# Shaping a helical minibinder for a Thermocladium ACT domain protein

Target, an ACT domain-containing protein from Thermocladium: MSDIVRSLENAEKVFHRVYQLAISTGGIYVLDVALSREIGALARVLQAVSTANGEVPLLVHAYTNPGEVTGRALLIYPANKGRLGDIVNAAKNAGAIIMSANYIRAEKLSS

Starting design, a 63-residue minibinder: MSIKEEFRELLRRMFEAARSGSEREKREAMREFRRFLRRQARRGVPEARLRIMLIFAEMMINQ

The site spans a helical stretch of the target, including Ile4, Leu8, Glu12, Phe15, Val18 and Tyr19, and neighbouring strands bearing Val30, Tyr63, Leu74 and Ile104. The binder meets it with helices 1 and 3. All structures and binding effects here are computed, not measured.

Residues belong to the binder unless marked as the target's. Each mutant is made from, and compared with, the best design so far, and is carried forward only where stated.

## Helix 3 and the target's hydrophobic face

Ile55 rests on target Val30, while Met59 grazes target Ala11 and Leu74. Do Ile55 to Val and Met59 to Val together weaken the interaction?

Prediction: Yes, greatly. Val55 touches target Val30 and Leu74, and Val59 meets target Tyr63. Shorter side chains may fill this surface less well, and valine is a poor helix former.

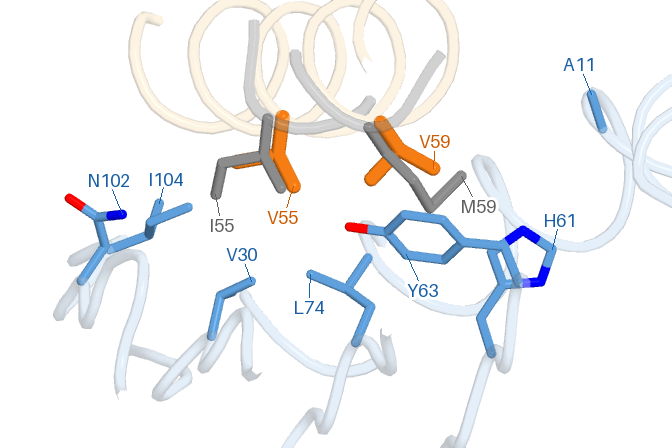
Ile55 to Val and Met59 to Val near target Val30, Tyr63 and Leu74, with old side chains gray, new ones orange and target residues blue. These views use one predicted model apiece and draw its polar contacts as dashes; the discussion ignores those that don't recur across predictions.

Phe56 lies against target Val14, Phe15 and Val18, and Met60 brushes target Leu8 and Ala11. What is expected from Phe56 to Ala with Met60 to Ile?

Prediction: Binding is likely much impaired, and no reliable bound arrangement emerges. Removing a large ring from a hydrophobic patch is the likelier cause, though the mutations are not separated.

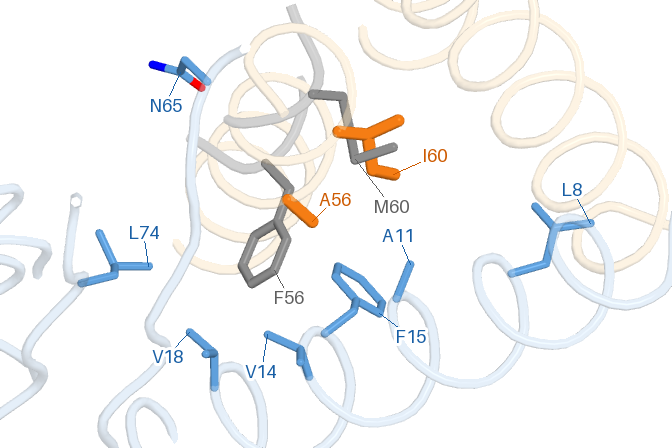
Phe56 to Ala and Met60 to Ile near target Leu8, Val14, Phe15 and Val18.

## Helix 1 and the target's N-terminal end

Phe7 contacts target Phe15, and Glu16 just reaches target Ile4. Is a mutant with Phe7 to Asn and Glu16 to Ala likely to gain or lose affinity?

Prediction: It likely loses a great deal, and its placement becomes uncertain. Small, polar asparagine probably cannot replace the contact between aromatic rings, although Ala16 may contribute.

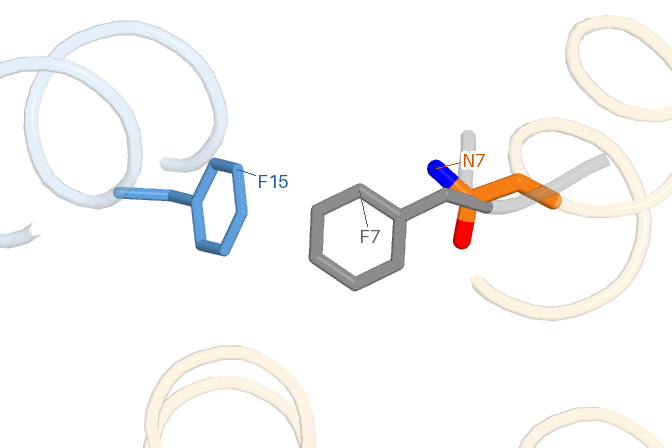
Phe7 to Asn beside target Phe15.

The binder's own Phe15 sits on target Ile4 and Ser7. Does Phe15 to Trp weaken the interaction?

Prediction: Yes, sharply. Trp15 keeps target Ile4 but loses Ser7, suggesting that the larger double ring fits this spot poorly.

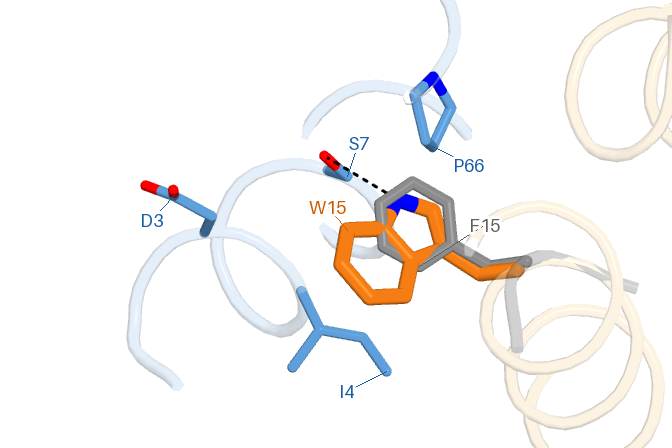
Phe15 to Trp near target Asp3, Ile4, Ser7 and Pro66.

Arg19 only skims target Ile4. How should Arg19 to Ile compare with the best design so far?

Prediction: It likely binds far less well. Ile19 settles against target Ile4, so the contacts do not explain the loss. This peripheral position may prefer a charged, helix-friendly residue.

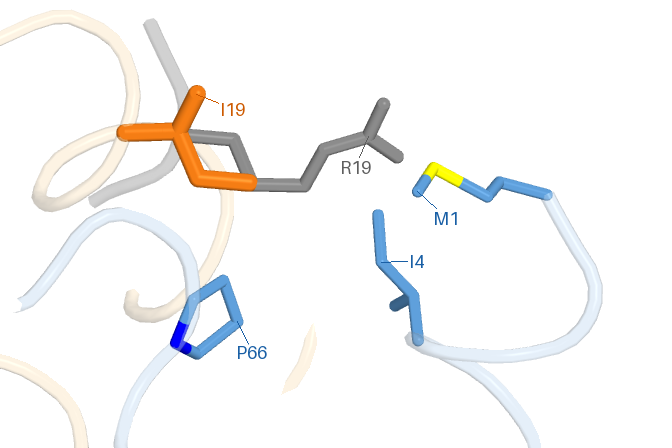
Arg19 to Ile near target Met1, Ile4 and Pro66.

## The rim and centre of the interface

Pro46, in a loop, grazes target Tyr19, and Arg49 leans on the same ring. Would Pro46 to Lys with Arg49 to Met gain or lose affinity?

Prediction: It likely loses affinity. Lys46 brushes target Tyr19 and Glu107, Met49 keeps the tyrosine contact, and Ile55 gains target Ile104. The cost may instead lie in losing proline's rigidity or the positive charge beside the ring.

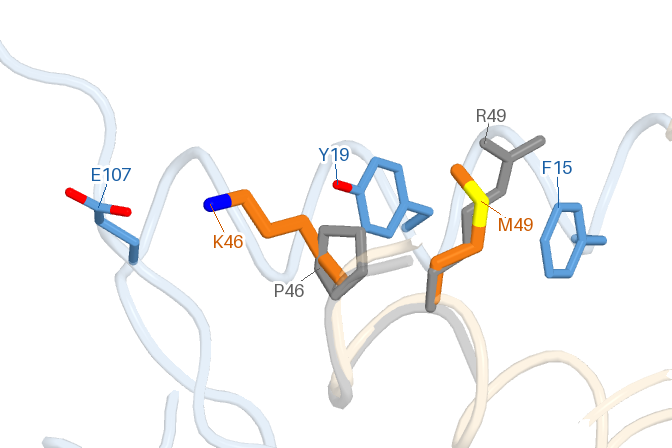
Pro46 to Lys and Arg49 to Met near target Phe15, Tyr19 and Glu107.

Arg12 lies on target Leu8, and Glu16 has slight contact with target Ile4. Do Arg12 to Leu and Glu16 to Tyr weaken the interaction?

Prediction: Yes, they weaken it. Tyr16 now rests on target Ile4 and Leu11 on target Leu8, but Leu12 only skims those residues. Position 12 may need a longer side chain, or this edge may prefer charged ones.

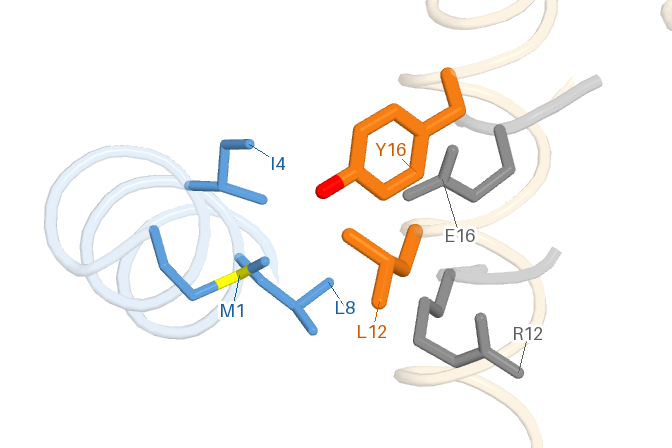
Arg12 to Leu and Glu16 to Tyr near target Met1, Ile4 and Leu8.

Arg12 contacts target Leu8, and Ile55 contacts target Val30. What outcome is expected from Arg12 to Ile with Ile55 to Tyr?

Prediction: Binding is likely far poorer, with no dependable docking. Tyrosine may crowd the target's strands, while isoleucine may lack arginine's reach. Either could be responsible.

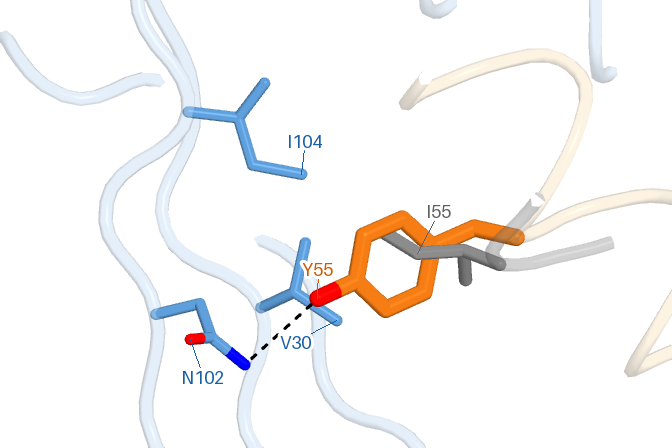
Ile55 to Tyr near target Val30, Asn102 and Ile104.

Ala48 sits against target Ala106, and Met60 lightly touches target Leu8 and Ala11. Is affinity likely to rise or fall with Ala48 to Met and Met60 to Val?

Prediction: It likely falls steeply. Met48 adds target Tyr19, Ala22, Ile23 and Ile104, and binder Phe15 gains target Leu8, but Val60 has no lasting target contact. The added bulk at 48 may disturb how the helix sits, or shortening 60 may outweigh the gains.

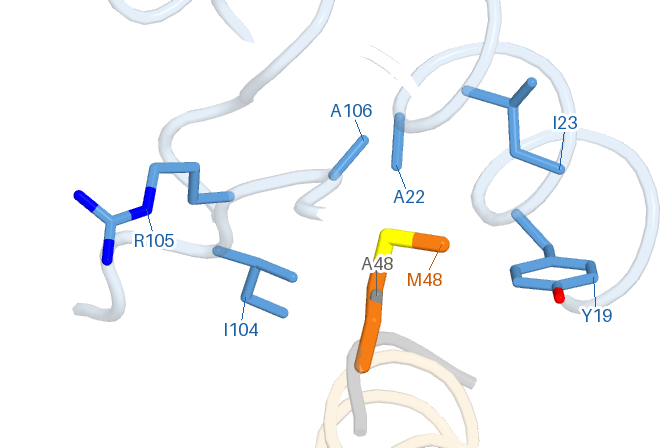
Ala48 to Met among target Tyr19, Ala22, Ile23, Ile104 and Ala106.

Glu16 grazes target Ile4, while Ile52 nestles among target Phe15, Val18, Tyr19 and Ile104. Do Glu16 to Pro and Ile52 to Ser weaken the interaction?

Prediction: Yes, severely, and no convincing complex forms. Serine would leave a hydrophobic hollow unfilled and proline could distort helix 1, so both are suspects.

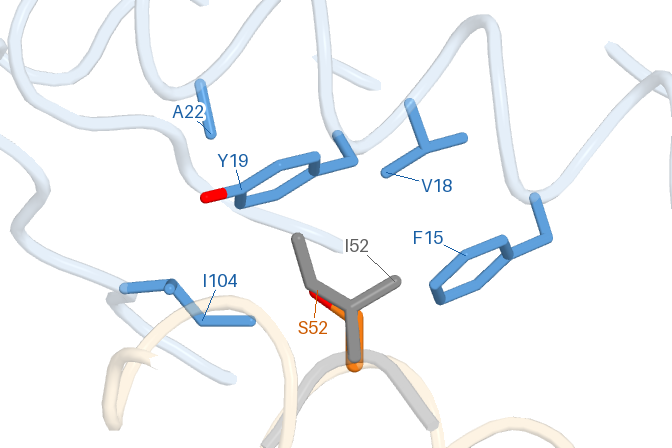
Ile52 to Ser, laid onto the earlier design's pose, near target Phe15, Val18, Tyr19 and Ile104.

## Along the target's helical stretch

Arg12 rests on target Leu8, and binder Phe15 on target Ile4 and Ser7. What is expected from Arg12 to Lys with Phe15 to Tyr?

Prediction: Binding is likely improved, and this mutant becomes the best design so far. Lys12 reaches both target Ile4 and Leu8, while Tyr15 stays on Ile4. Lysine's flexible chain may drape well over these residues, and tyrosine keeps a single ring, unlike tryptophan. Neither can be credited alone.

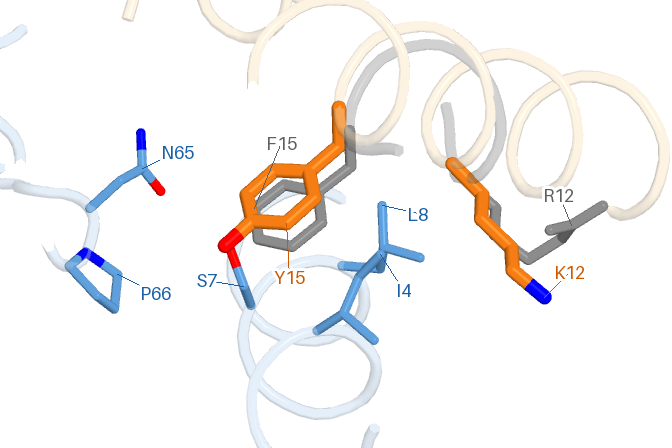
Arg12 to Lys and Phe15 to Tyr near target Ile4, Ser7 and Leu8.

Met14 makes no lasting target contact, and Arg49 leans on target Tyr19. Would Met14 to Asn with Arg49 to Lys gain or lose affinity?

Prediction: It likely gains, and both mutations are carried forward. Lys49 touches target Phe15 as well as Tyr19, plausibly a good setting for a long, positively charged side chain. Asn14 still makes no steady contact but could act through the binder's fold.

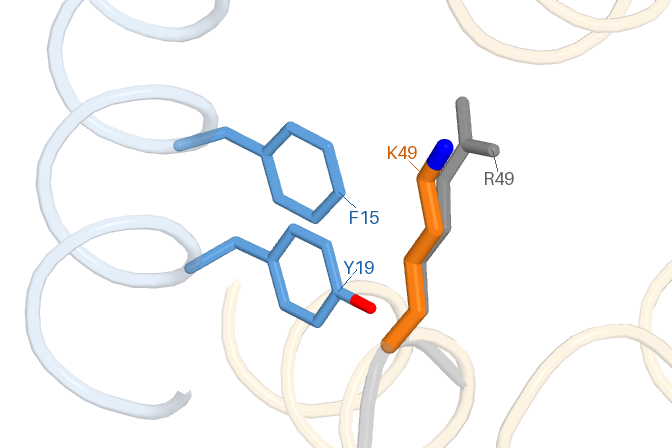
Arg49 to Lys beside target Phe15 and Tyr19.

## Helix 3 and the surrounding contacts

Lys12 covers target Ile4 and Leu8, and Met59 now lies on target Tyr63 and Leu74. Do Lys12 to Arg and Met59 to Glu weaken the interaction?

Prediction: Yes, greatly. Arg12 keeps only target Leu8, and Glu59 only target Leu74. A carboxylate probably suits this hydrophobic patch poorly, especially near target Asp32, though restoring arginine may also cost something.

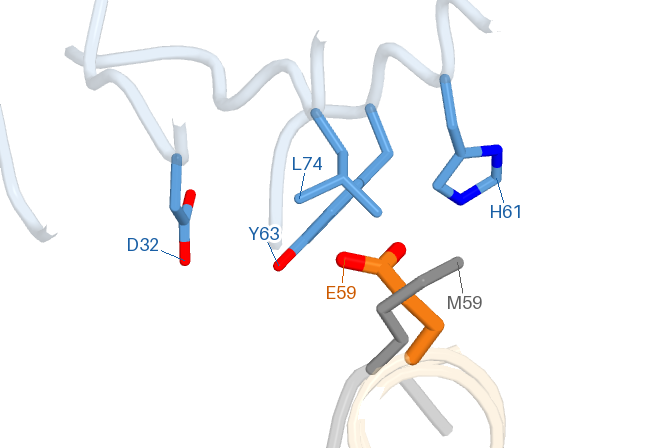
Met59 to Glu near target Asp32, His61, Tyr63 and Leu74.

Lys49 contacts target Phe15 and Tyr19, while Ile55 meets target Val30, Asn102 and Ile104. How should Lys49 to Ile with Ile55 to Leu fare?

Prediction: Binding is likely much impaired, and the binder cannot be placed with confidence. Ile49 gives up length and charge, and leucine's different branching may fit the strands badly.

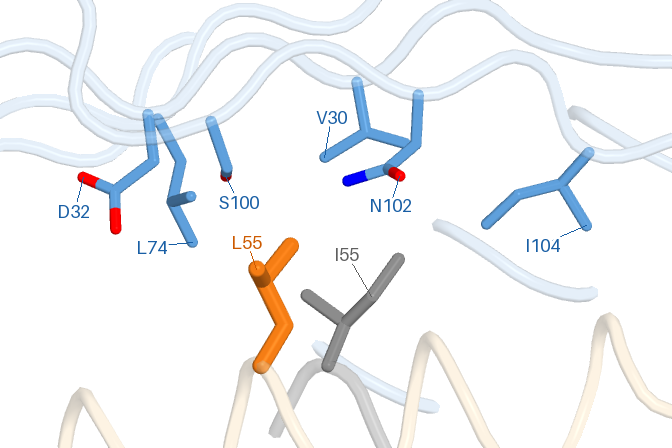
Ile55 to Leu near target Val30, Leu74, Asn102 and Ile104.

Met53 touches target Phe15, and Ile61 has no stable target contact. Is a mutant with Met53 to Trp and Ile61 to Leu likely to gain or lose affinity?

Prediction: It likely loses heavily. Trp53 keeps target Phe15 and Leu61 stays off the target, but Arg8 no longer lies against target Glu12, nor Glu16 against target Ile4. The bulky ring may push helix 1 out of place.

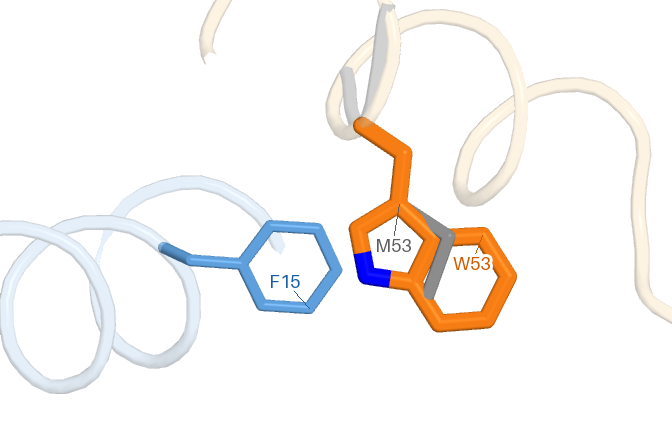
Met53 to Trp beside target Phe15.

Arg8 lies against target Glu12 and forms a salt bridge with it, while Ala48 contacts target Ala106. Do Arg8 to Tyr and Ala48 to Thr weaken the interaction?

Prediction: Yes, by a wide margin. Tyr8 touches target Leu8 and Glu12, and Lys4 takes over the salt bridge. Thr48 adds target Tyr19 and a hydrogen bond to the target's Arg105 backbone. Met59's backbone bonds to target Asn65, but Phe56 loses target Leu74. The binder may have shifted, trading central packing for peripheral contacts.

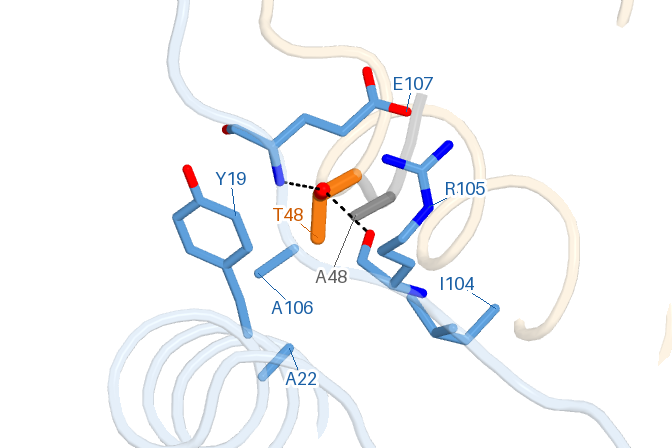
Ala48 to Thr near target Tyr19, Ile104, Arg105 and Ala106.

Glu58 makes no persistent contact with the target. What is expected from Glu58 to Lys?

Prediction: Binding is likely improved, and this becomes the best design so far. Lys58 also stays clear of the target, so contacts offer no explanation. Longer-range electrostatics or an effect within the binder is possible.

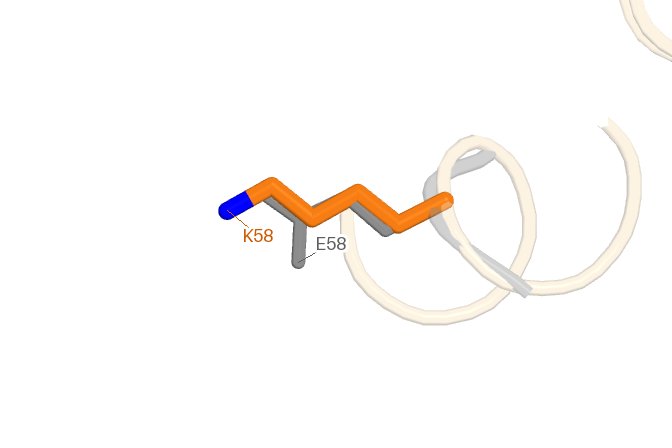
Glu58 to Lys, with no target residue close enough to be drawn.

Asn62 brushes target Glu68 and Arg72. Would Asn62 to Glu gain or lose affinity?

Prediction: It likely loses affinity. Glu62 forms a salt bridge and a backbone hydrogen bond with target Arg72, but also comes close to target Asp32. Repulsion between the acids may outweigh the new bonds.

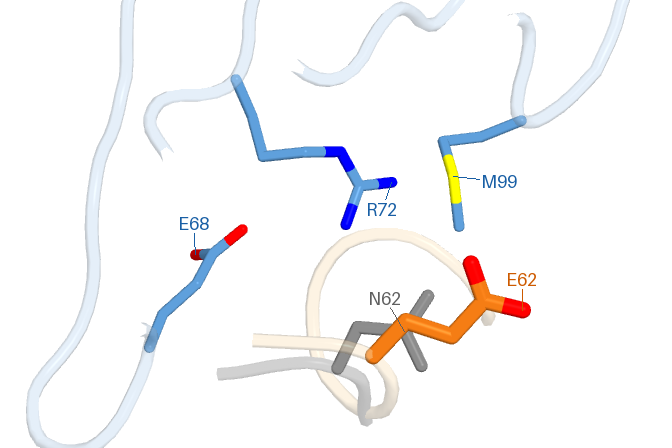
Asn62 to Glu near target Glu68, Arg72 and Met99.

## What this target wants from a binder

The best design overall carries Arg12 to Lys, Met14 to Asn, Phe15 to Tyr, Arg49 to Lys and Glu58 to Lys. It is predicted to bind far better than the start, with a confidently modelled interface.

Final design: MSIKEEFRELLKRNYEAARSGSEREKREAMREFRRFLRRQARRGVPEAKLRIMLIFAKMMINQ

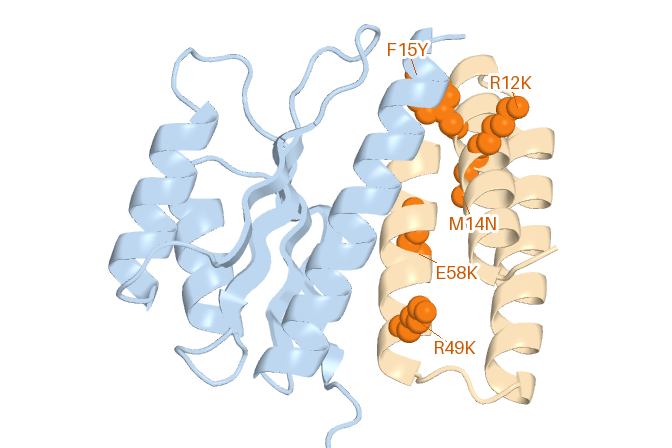
The final complex, with the target pale blue, the binder pale orange and side chains that differ from the start as orange spheres.

The predictions favor keeping the hydrophobic centre, although most evidence comes from paired mutations. Ile52 and Phe56 cover the patch around target Phe15 and Val18, with Phe7 and Met53 also meeting that phenylalanine. Ile55 and Met59 lie on the target's strands, and Met60 reaches target Leu8. Position 48 appears best kept small.

Around this centre, they favor long, positive side chains: Arg8 paired with target Glu12, Lys12 over target Leu8, Lys49 beside target Phe15 and Tyr19, and Arg19 at the edge. Position 15 suits a single aromatic ring, and 58 prefers lysine to glutamate. Arg51, never varied, hydrogen-bonds to the target's Tyr103 backbone.

The predictions argue against shrinking or reshaping the central side chains, tryptophan at 15 or 53, acids near target Asp32, and making the rim more hydrophobic merely to add contacts.